Fitting a helical minibinder to a LytTR domain

One isoleucine in a strand of this target offers a binder two things at once: a hydrophobic side chain to lean on and a backbone open to hydrogen bonds. The target is a LytTR family DNA-binding domain-containing protein from Prevotellaceae, and the binder is a 72-residue minibinder with two helices. All structures and outcomes here come from a structure prediction model, not from measurement, and real binding may differ.

The target sequence: QYRERFLITKGDELCMLCVDDISYINMRDNRITAFTVDGTSYPLPMSMNDLEQALDPDRFFRLNRQYIANIKGIRKISFYFGSKLMVKLKGCEDDNIVISKEKATLFKKWLEK

The starting binder: QNEEEAEFIKRIAKEIYQERQKEIRAFRQEMEEEGEDDEEYEREAVEQIYDAYRLQVRLEIRQHRLALEAAQ

Computed backbone of the complex, before any changes:
Amino acid sequence: QYRERFLITKGDELCMLCVDDISYINMRDNRITAFTVDGTSYPLPMSMNDLEQALDPDRFFRLNRQYIANIKGIRKISFYFGSKLMVKLKGCEDDNIVISKEKATLFKKWLEK
Amino acid sequence: QNEEEAEFIKRIAKEIYQERQKEIRAFRQEMEEEGEDDEEYEREAVEQIYDAYRLQVRLEIRQHRLALEAAQ
């Protein structure tokens, strides 16, 4: 069973975040943030490893330590030296998201399902 | 109809192919400017660009199908 919703506190408000609205999740400075397709961000109370297990693997892929992407949030896939891949995410300021050689093999299989 | 999906695939495959051709030309131009003429290195790099092209096409198809399913 995979998570469909998060109940989160944003400021002093309790918000319902639907997993289908998530474009990507990033980890920065030990803070984990979900970014939605409309550009809103939500803090998540779970580790990246826990999120990877909780989210539907048909829709979400762990790109590296810092990023989990919804397939709907991936904009561009490019070659990067050393048999690695580079990914650009919709609405993300980080243009240099690298997938390791080993993860790239899994990523290709994930896209082919 | 499946004809709409086939036209979508044909259109996005052509657009992505053209973008990747620009990347290959830029790579070859960089090799020439650096004086690099290693044919195996060039061949491997070009193959990886085409591999990324195929992945991009698959991504676009899956995103298209998911968007259609969500509209039901």

That isoleucine is the target's I77. With I71, I74, L85 and L111 it forms a hydrophobic patch, which the binder's second helix crosses while its first helix reaches the target's K76. Each design carries several script-chosen substitutions and is compared with the parent, the best design so far. Substitutions are always in the binder, and the residues they touch are the target's.

We begin with E23D, I49L, E60A and Q63Y. E23 forms a salt bridge with K76, Q63 hydrogen bonds to the backbone of I71 and I74, and I49 and E60 have no steady partner. Computed binding goes down sharply, and the model cannot place the binder with confidence. Tyrosine may be unable to reproduce glutamine's backbone bonds, though the shorter acid could also contribute.

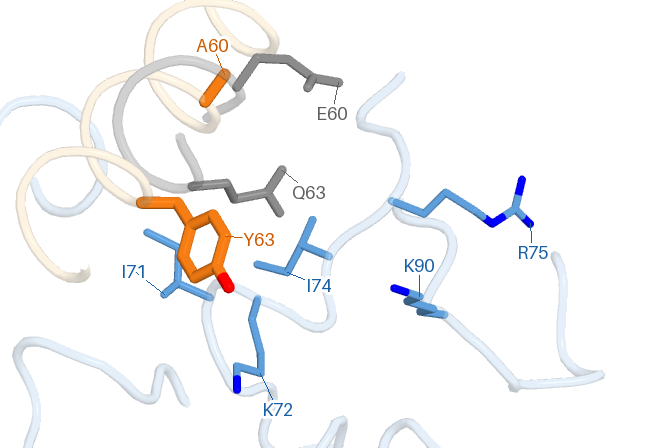
Q63Y and E60A near the target's I71, I74 and R75, with old side chains gray, new ones orange and target residues blue. The close-ups each come from a single predicted structure, whose polar contacts are dashed; only those that persist from model to model count as bonds in the text.

E23K, I49V and E69R change the same salt-bridging glutamate and two residues without lasting target contacts. The result is a poorer predicted binder. K23 puts a positive charge beside K76, so attraction probably becomes repulsion, while V49 and R69 find no partner.

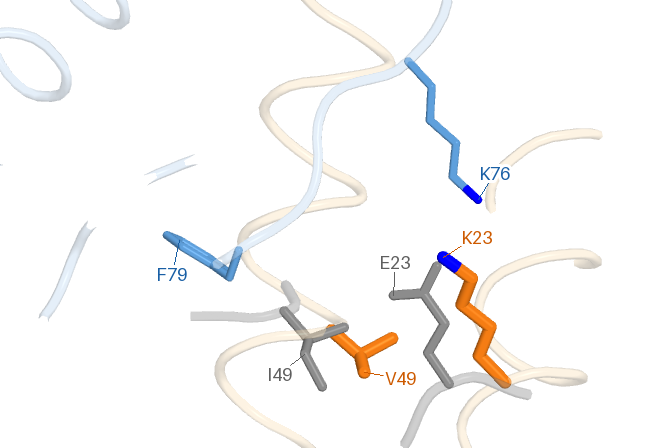
E23K and I49V with the target's K76 and F79.

Next come E7Q, R20F, R62I and L66P. E7 is off the interface, R20 bonds to the I77 backbone, R62 bonds to the backbone of the target's D58 and W110, and both R62 and L66 touch I71. The set is expected to hurt. I62 rests against I71 and L111, but F20 and P66 make no steady contact, and the binder's L59 loses L111. Proline, which disrupts helices, is a plausible culprit.

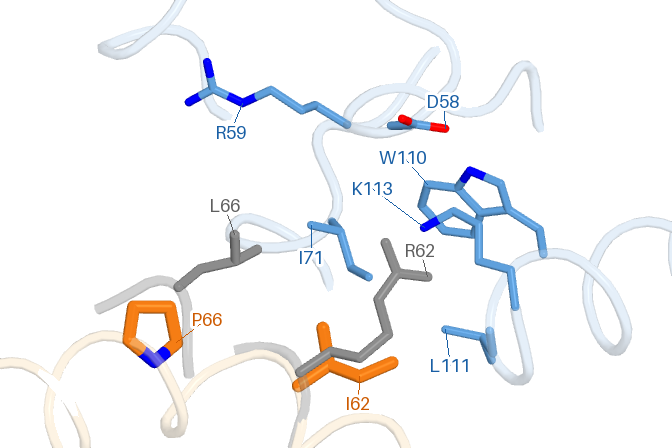
R62I and L66P among the target's D58, I71, W110 and L111.

E23V, L55I and R58Y alter the bridge to K76, the leucine nestled among I77, L85, K108 and L111, and an arginine lying against E112. The calculation disfavors them. I55 keeps the leucine's neighbors, Y58 touches L111 and E112, and the binder's R54 pairs with E112. These gains apparently fail to offset losing the K76 bridge and the bond from the binder's Q56 to the R75 backbone.

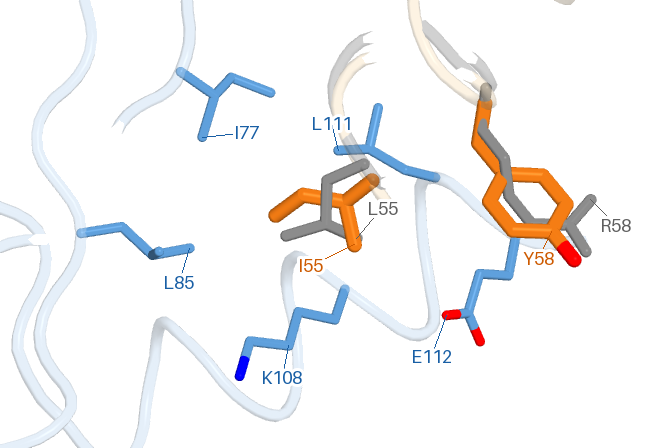
L55I and R58Y beside the target's I77, L85, L111 and E112.

In R20F, Q48D, D51E and E69A, the old contacts are R20's bond to I77 and Q48's touch on F79; the other two have none. Computed binding is about unchanged, so the parent stays. D48 still meets F79, F20 loses the bond, and the longer E51 reaches K108 for a salt bridge. Gain and loss may cancel, or both may matter little.

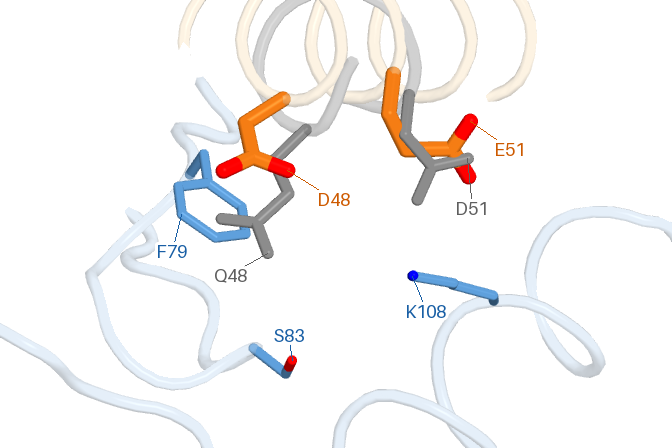
Q48D and D51E with the target's F79, S83 and K108.

R20E, L59Y and L66I replace the arginine bonded to I77, the leucine set among I71, I74, I77 and L111, and the leucine next to I71. They are predicted to impair binding severely, and no reliable complex emerges. Tyrosine is probably too large and polar for the hollow that leucine fills.

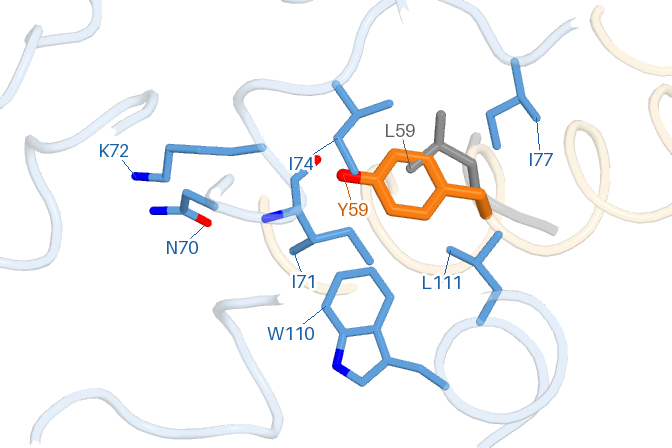
L59Y, laid onto the parent's pose, among the target's I71, I74, I77 and L111.

E19L, L59F, R62V and L66R change that same central leucine, along with E19's salt bridge to K76, R62's backbone bonds and L66's contact with I71. This is a much poorer predicted binder, with an uncertain placement. Phenylalanine has no hydroxyl, which suggests that ring size alone could be a problem, though the other substitutions cloud the comparison.

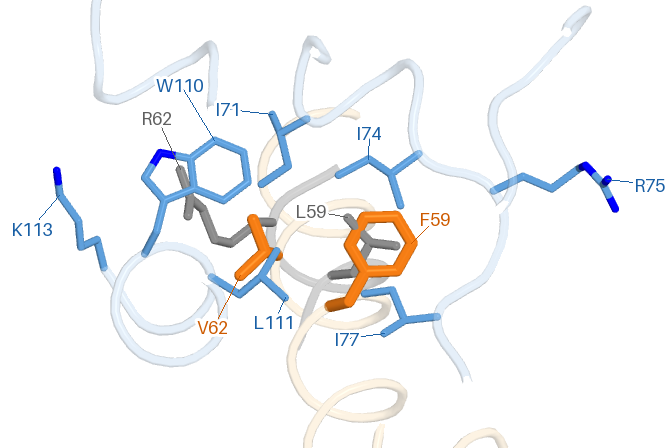
L59F and R62V near the target's I71, I74, I77 and L111.

The next design carries R20Y, Q48Y, L55M and Q56R. R20 bonds to I77, Q48 touches F79, L55 sits on the hydrophobic patch, and Q56 bonds to the backbone of R75 and I77. Computed binding falls steeply, and the model settles on no trustworthy arrangement. Glutamine's amide can both donate and accept hydrogen bonds along a strand edge, whereas arginine only donates, which may explain part of the loss.

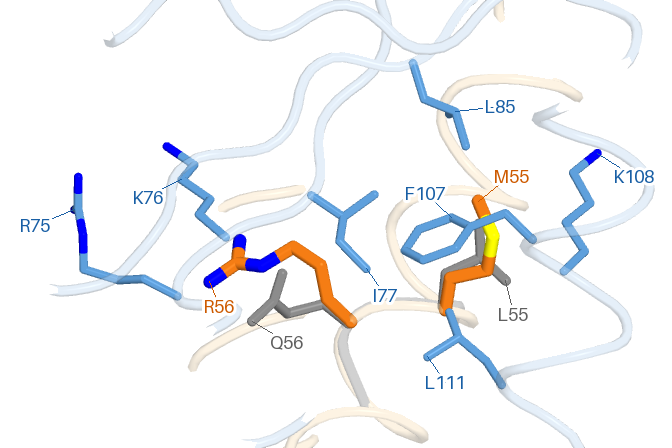
L55M and Q56R with the target's R75, I77, L85 and L111.

E15R and E32A change residues away from the target, while R62I again replaces the arginine that touches I71 and bonds to the target's D58 and W110. The design is a better predicted binder and becomes the parent, with all three carried forward. I62 lies against I71 and L111, and the binder's R58 gains a backbone bond to L111. Extending the hydrophobic contact is the likeliest reason, although R62I is not tested alone. Its earlier showing may have been spoiled by the proline.

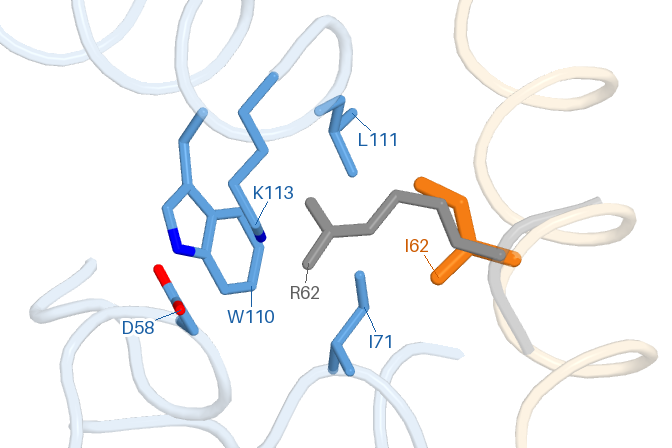
R62I with the target's D58, I71, W110 and L111.

On this parent come R20N, Q48Y, L55R and Q56D. R20 bonds to I77 near the like-charged K76, Q48 meets F79, L55 covers the patch, and Q56 holds the strand backbone. The calculation strongly disfavors the set and offers no dependable binding mode. Arginine would bring charge onto hydrophobic surface, and aspartate is shorter than glutamine and lacks its donor.

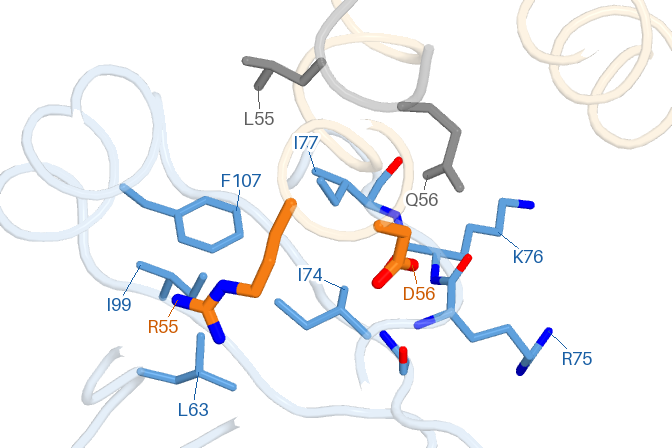
L55R and Q56D, laid onto the parent's pose, near the target's R75, K76 and I77.

Q48M, L59K and L66A replace the contact with F79, the central leucine, and a leucine that now touches the target's R59. They are expected to hurt badly, and the binder's position becomes unclear. Burying lysine's charge among isoleucines is probably the main cost.

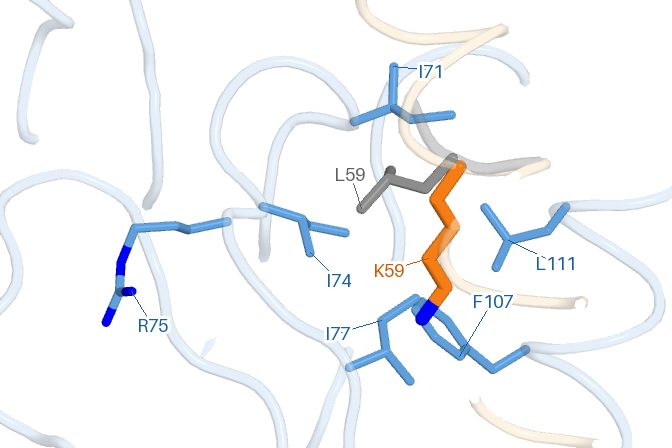
L59K, laid onto the parent's pose, among the target's I71, I74, I77 and L111.

With R20A, A52Y, Q56M and L66I, the affected contacts are R20's bond to I77, A52's fit against S78, Q56's backbone bonds and L66's touch on the target's R59. Computed binding drops a long way. Y52 reaches S78 and F79 and M56 lies on K76 and I77, but the hydrogen bonds from positions 20 and 56 vanish, as does E23's salt bridge. Hydrophobic contact seems a poor replacement for pairing with the strand.

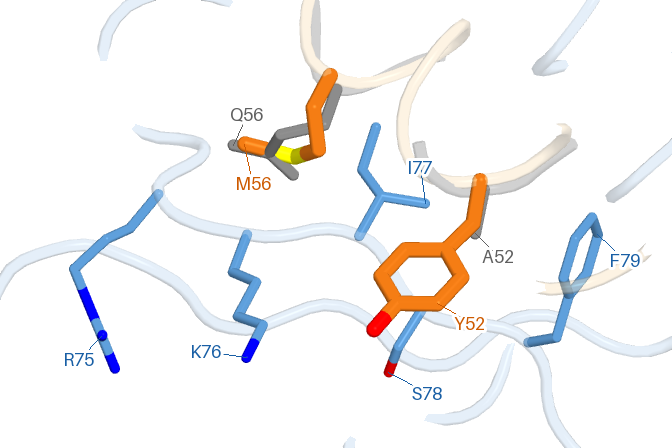
Q56M and A52Y along the target's strand from R75 to F79.

L59I, E60I and I62E change the central leucine, a glutamate that grazes R75, and the isoleucine on I71 and L111. The design is a far poorer predicted binder, and the model is unsure where it sits. Glutamate puts an acid against hydrophobic side chains, and isoleucine, branched near the backbone, may fill leucine's space badly.

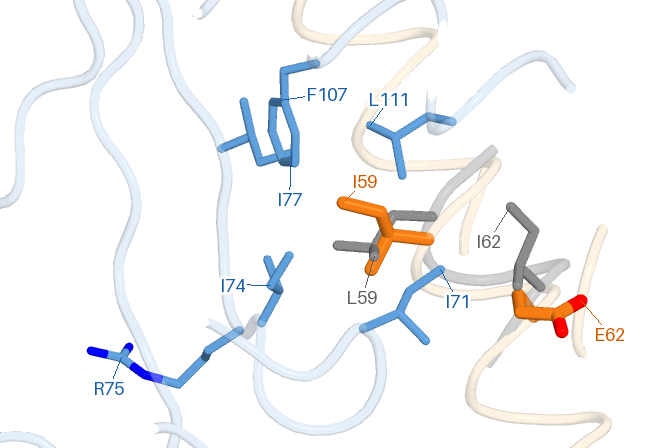
L59I and I62E near the target's I71, I74, I77 and L111.

E36V and D37T fall in the binder's loop and A45V in its second helix, all at positions without steady contacts, while L66D replaces the leucine touching the target's R59. Together they are predicted to improve binding, and all four pass into the new parent. V45 and the binder's A52 now touch F79, the binder's Y53 hydrogen bonds to K76, and D66 only brushes I71. R20's bond and E23's bridge disappear, as does R20's like-charge approach to K76. Better coverage of F79 is a reasonable explanation, though no single substitution can be credited.

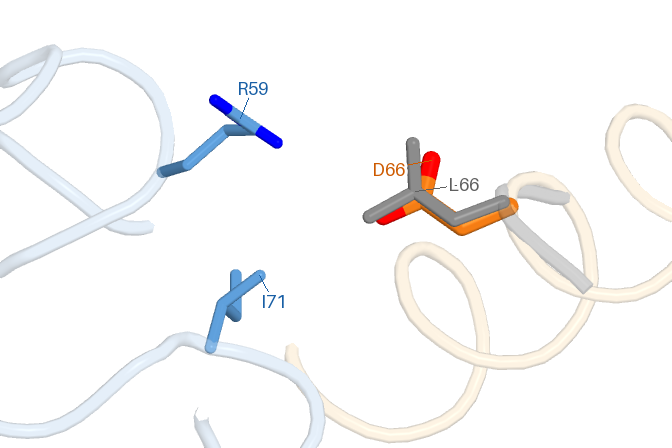
L66D beside the target's R59 and I71.

I12A, K22A and I24V trim three first-helix residues, none in regular contact with the target. Computed binding goes down. The new side chains stay off the interface too, but Y53 loses K76, while R20 regains I77 and L55 regains L85. The contacts give no clear explanation; smaller side chains might loosen the binder's own fold.

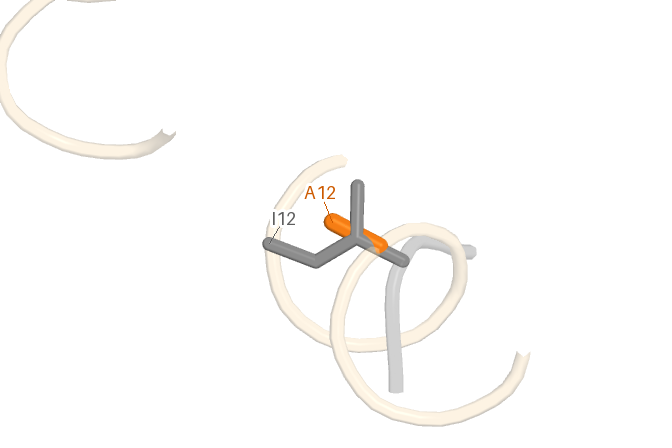
I12A, with no target residue near enough to be drawn.

E19V, L55K and Q56K replace a glancing contact with K76, the leucine on I77, K108 and L111, and the glutamine bonded to the strand. They are heavily disfavored by the calculation, leaving the complex ill defined. Both lysines would sit near the target's own, K76 and K108, and neither suits the job of the residue it replaces.

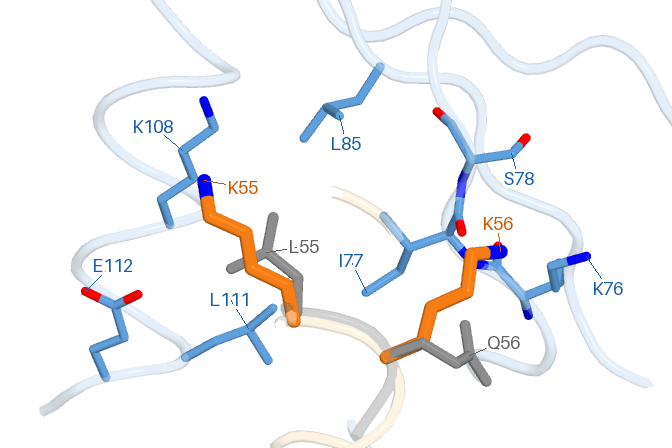
L55K and Q56K, laid onto the parent's pose, near the target's K76, I77, K108 and L111.

Then come E23Q, A52F and R58M. E23 now just skims F79, A52 fits against S78 and F79, and the binder's R58 bonds to the backbone of L111 and K113. The trio is expected to hurt greatly, and no convincing placement results. A ring at position 52 may crowd the strand, and methionine cannot make arginine's hydrogen bonds.

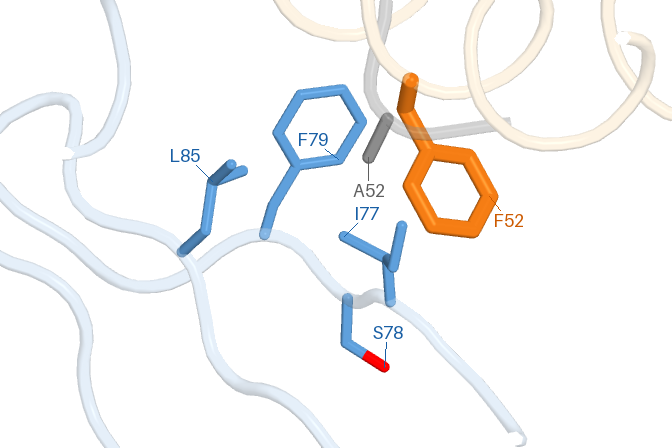
A52F with the target's I77, S78, F79 and L85.

A52Y, R54A and L55H replace that same alanine, the arginine paired with E112, and the leucine on I77 and L111. Predicted binding is much weaker, again without a well-defined complex. Possible causes include bulk at position 52, the missing salt bridge and a polar ring on the hydrophobic patch.

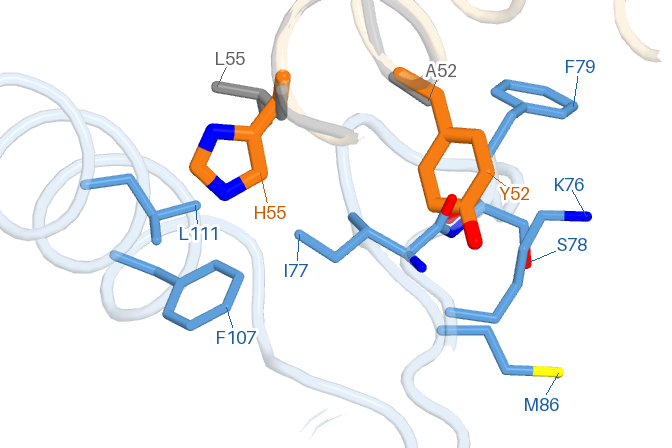
A52Y and L55H, laid onto the parent's pose, near the target's I77, S78, F79 and L111.

E23D, V45S, L59I and I62V alter a light touch and a firmer one on F79, plus two residues that both meet I71 and L111. Computed binding goes down markedly. D23 barely reaches K76, S45 lets go of F79, I59 loses I71, V62 loses L111, and the binder's L55 slips off I77. These modest changes seem to add up to a looser hydrophobic fit.

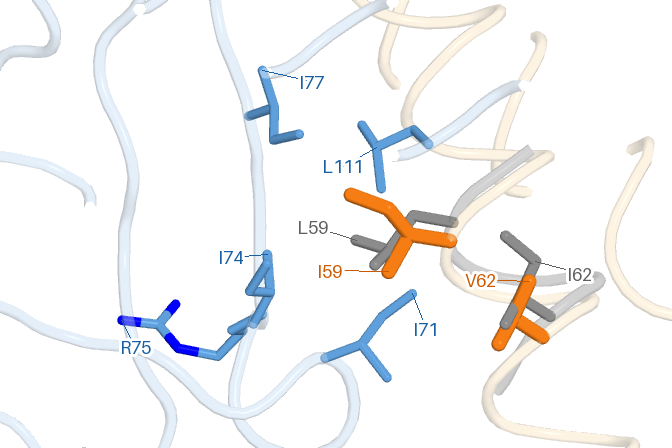
L59I and I62V among the target's I71, I74, I77 and L111.

The best design overall therefore carries E15R, E32A, E36V, D37T, A45V, R62I and L66D. It is a far better predicted binder than the start, and the model is confident in its interface.

Its sequence: QNEEEAEFIKRIAKRIYQERQKEIRAFRQEMAEEGVTDEEYEREVVEQIYDAYRLQVRLEIIQHRDALEAAQ

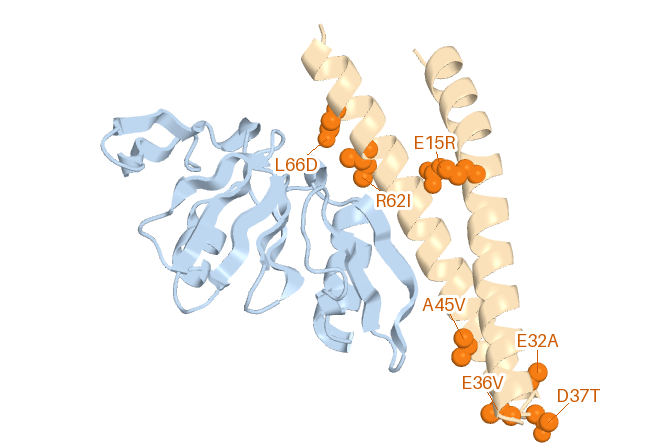
The final complex, with the target pale blue, the binder pale orange and side chains that differ from the start as orange spheres.

The predictions favor a binder whose second helix carries the interface. Its L55, L59 and I62 cover the patch formed by the target's I71, I74, I77 and L111 with branched aliphatic side chains. The binder's Q56 and Q63 supply amides for the target's backbone, at R75 and I77 and at I71 and I74. A small A52 sits against the target's S78, and joins V45, Q48 and I49 around the target's F79. At the edges, the binder's Y53 bonds to K76, its R54 pairs with E112, and its R58 holds the backbone of L111 and K113. The first helix's early bonds to the target appear dispensable.

The calculation disfavors designs with charges or rings at binder positions 55 and 59, bulk at 52, either interface glutamine replaced, lysine facing the target's K76, or proline in the binding helix. Even isoleucine for leucine appears only in poorer predicted binders. Because the substitutions come in groups, these preferences are inferences from the overall pattern.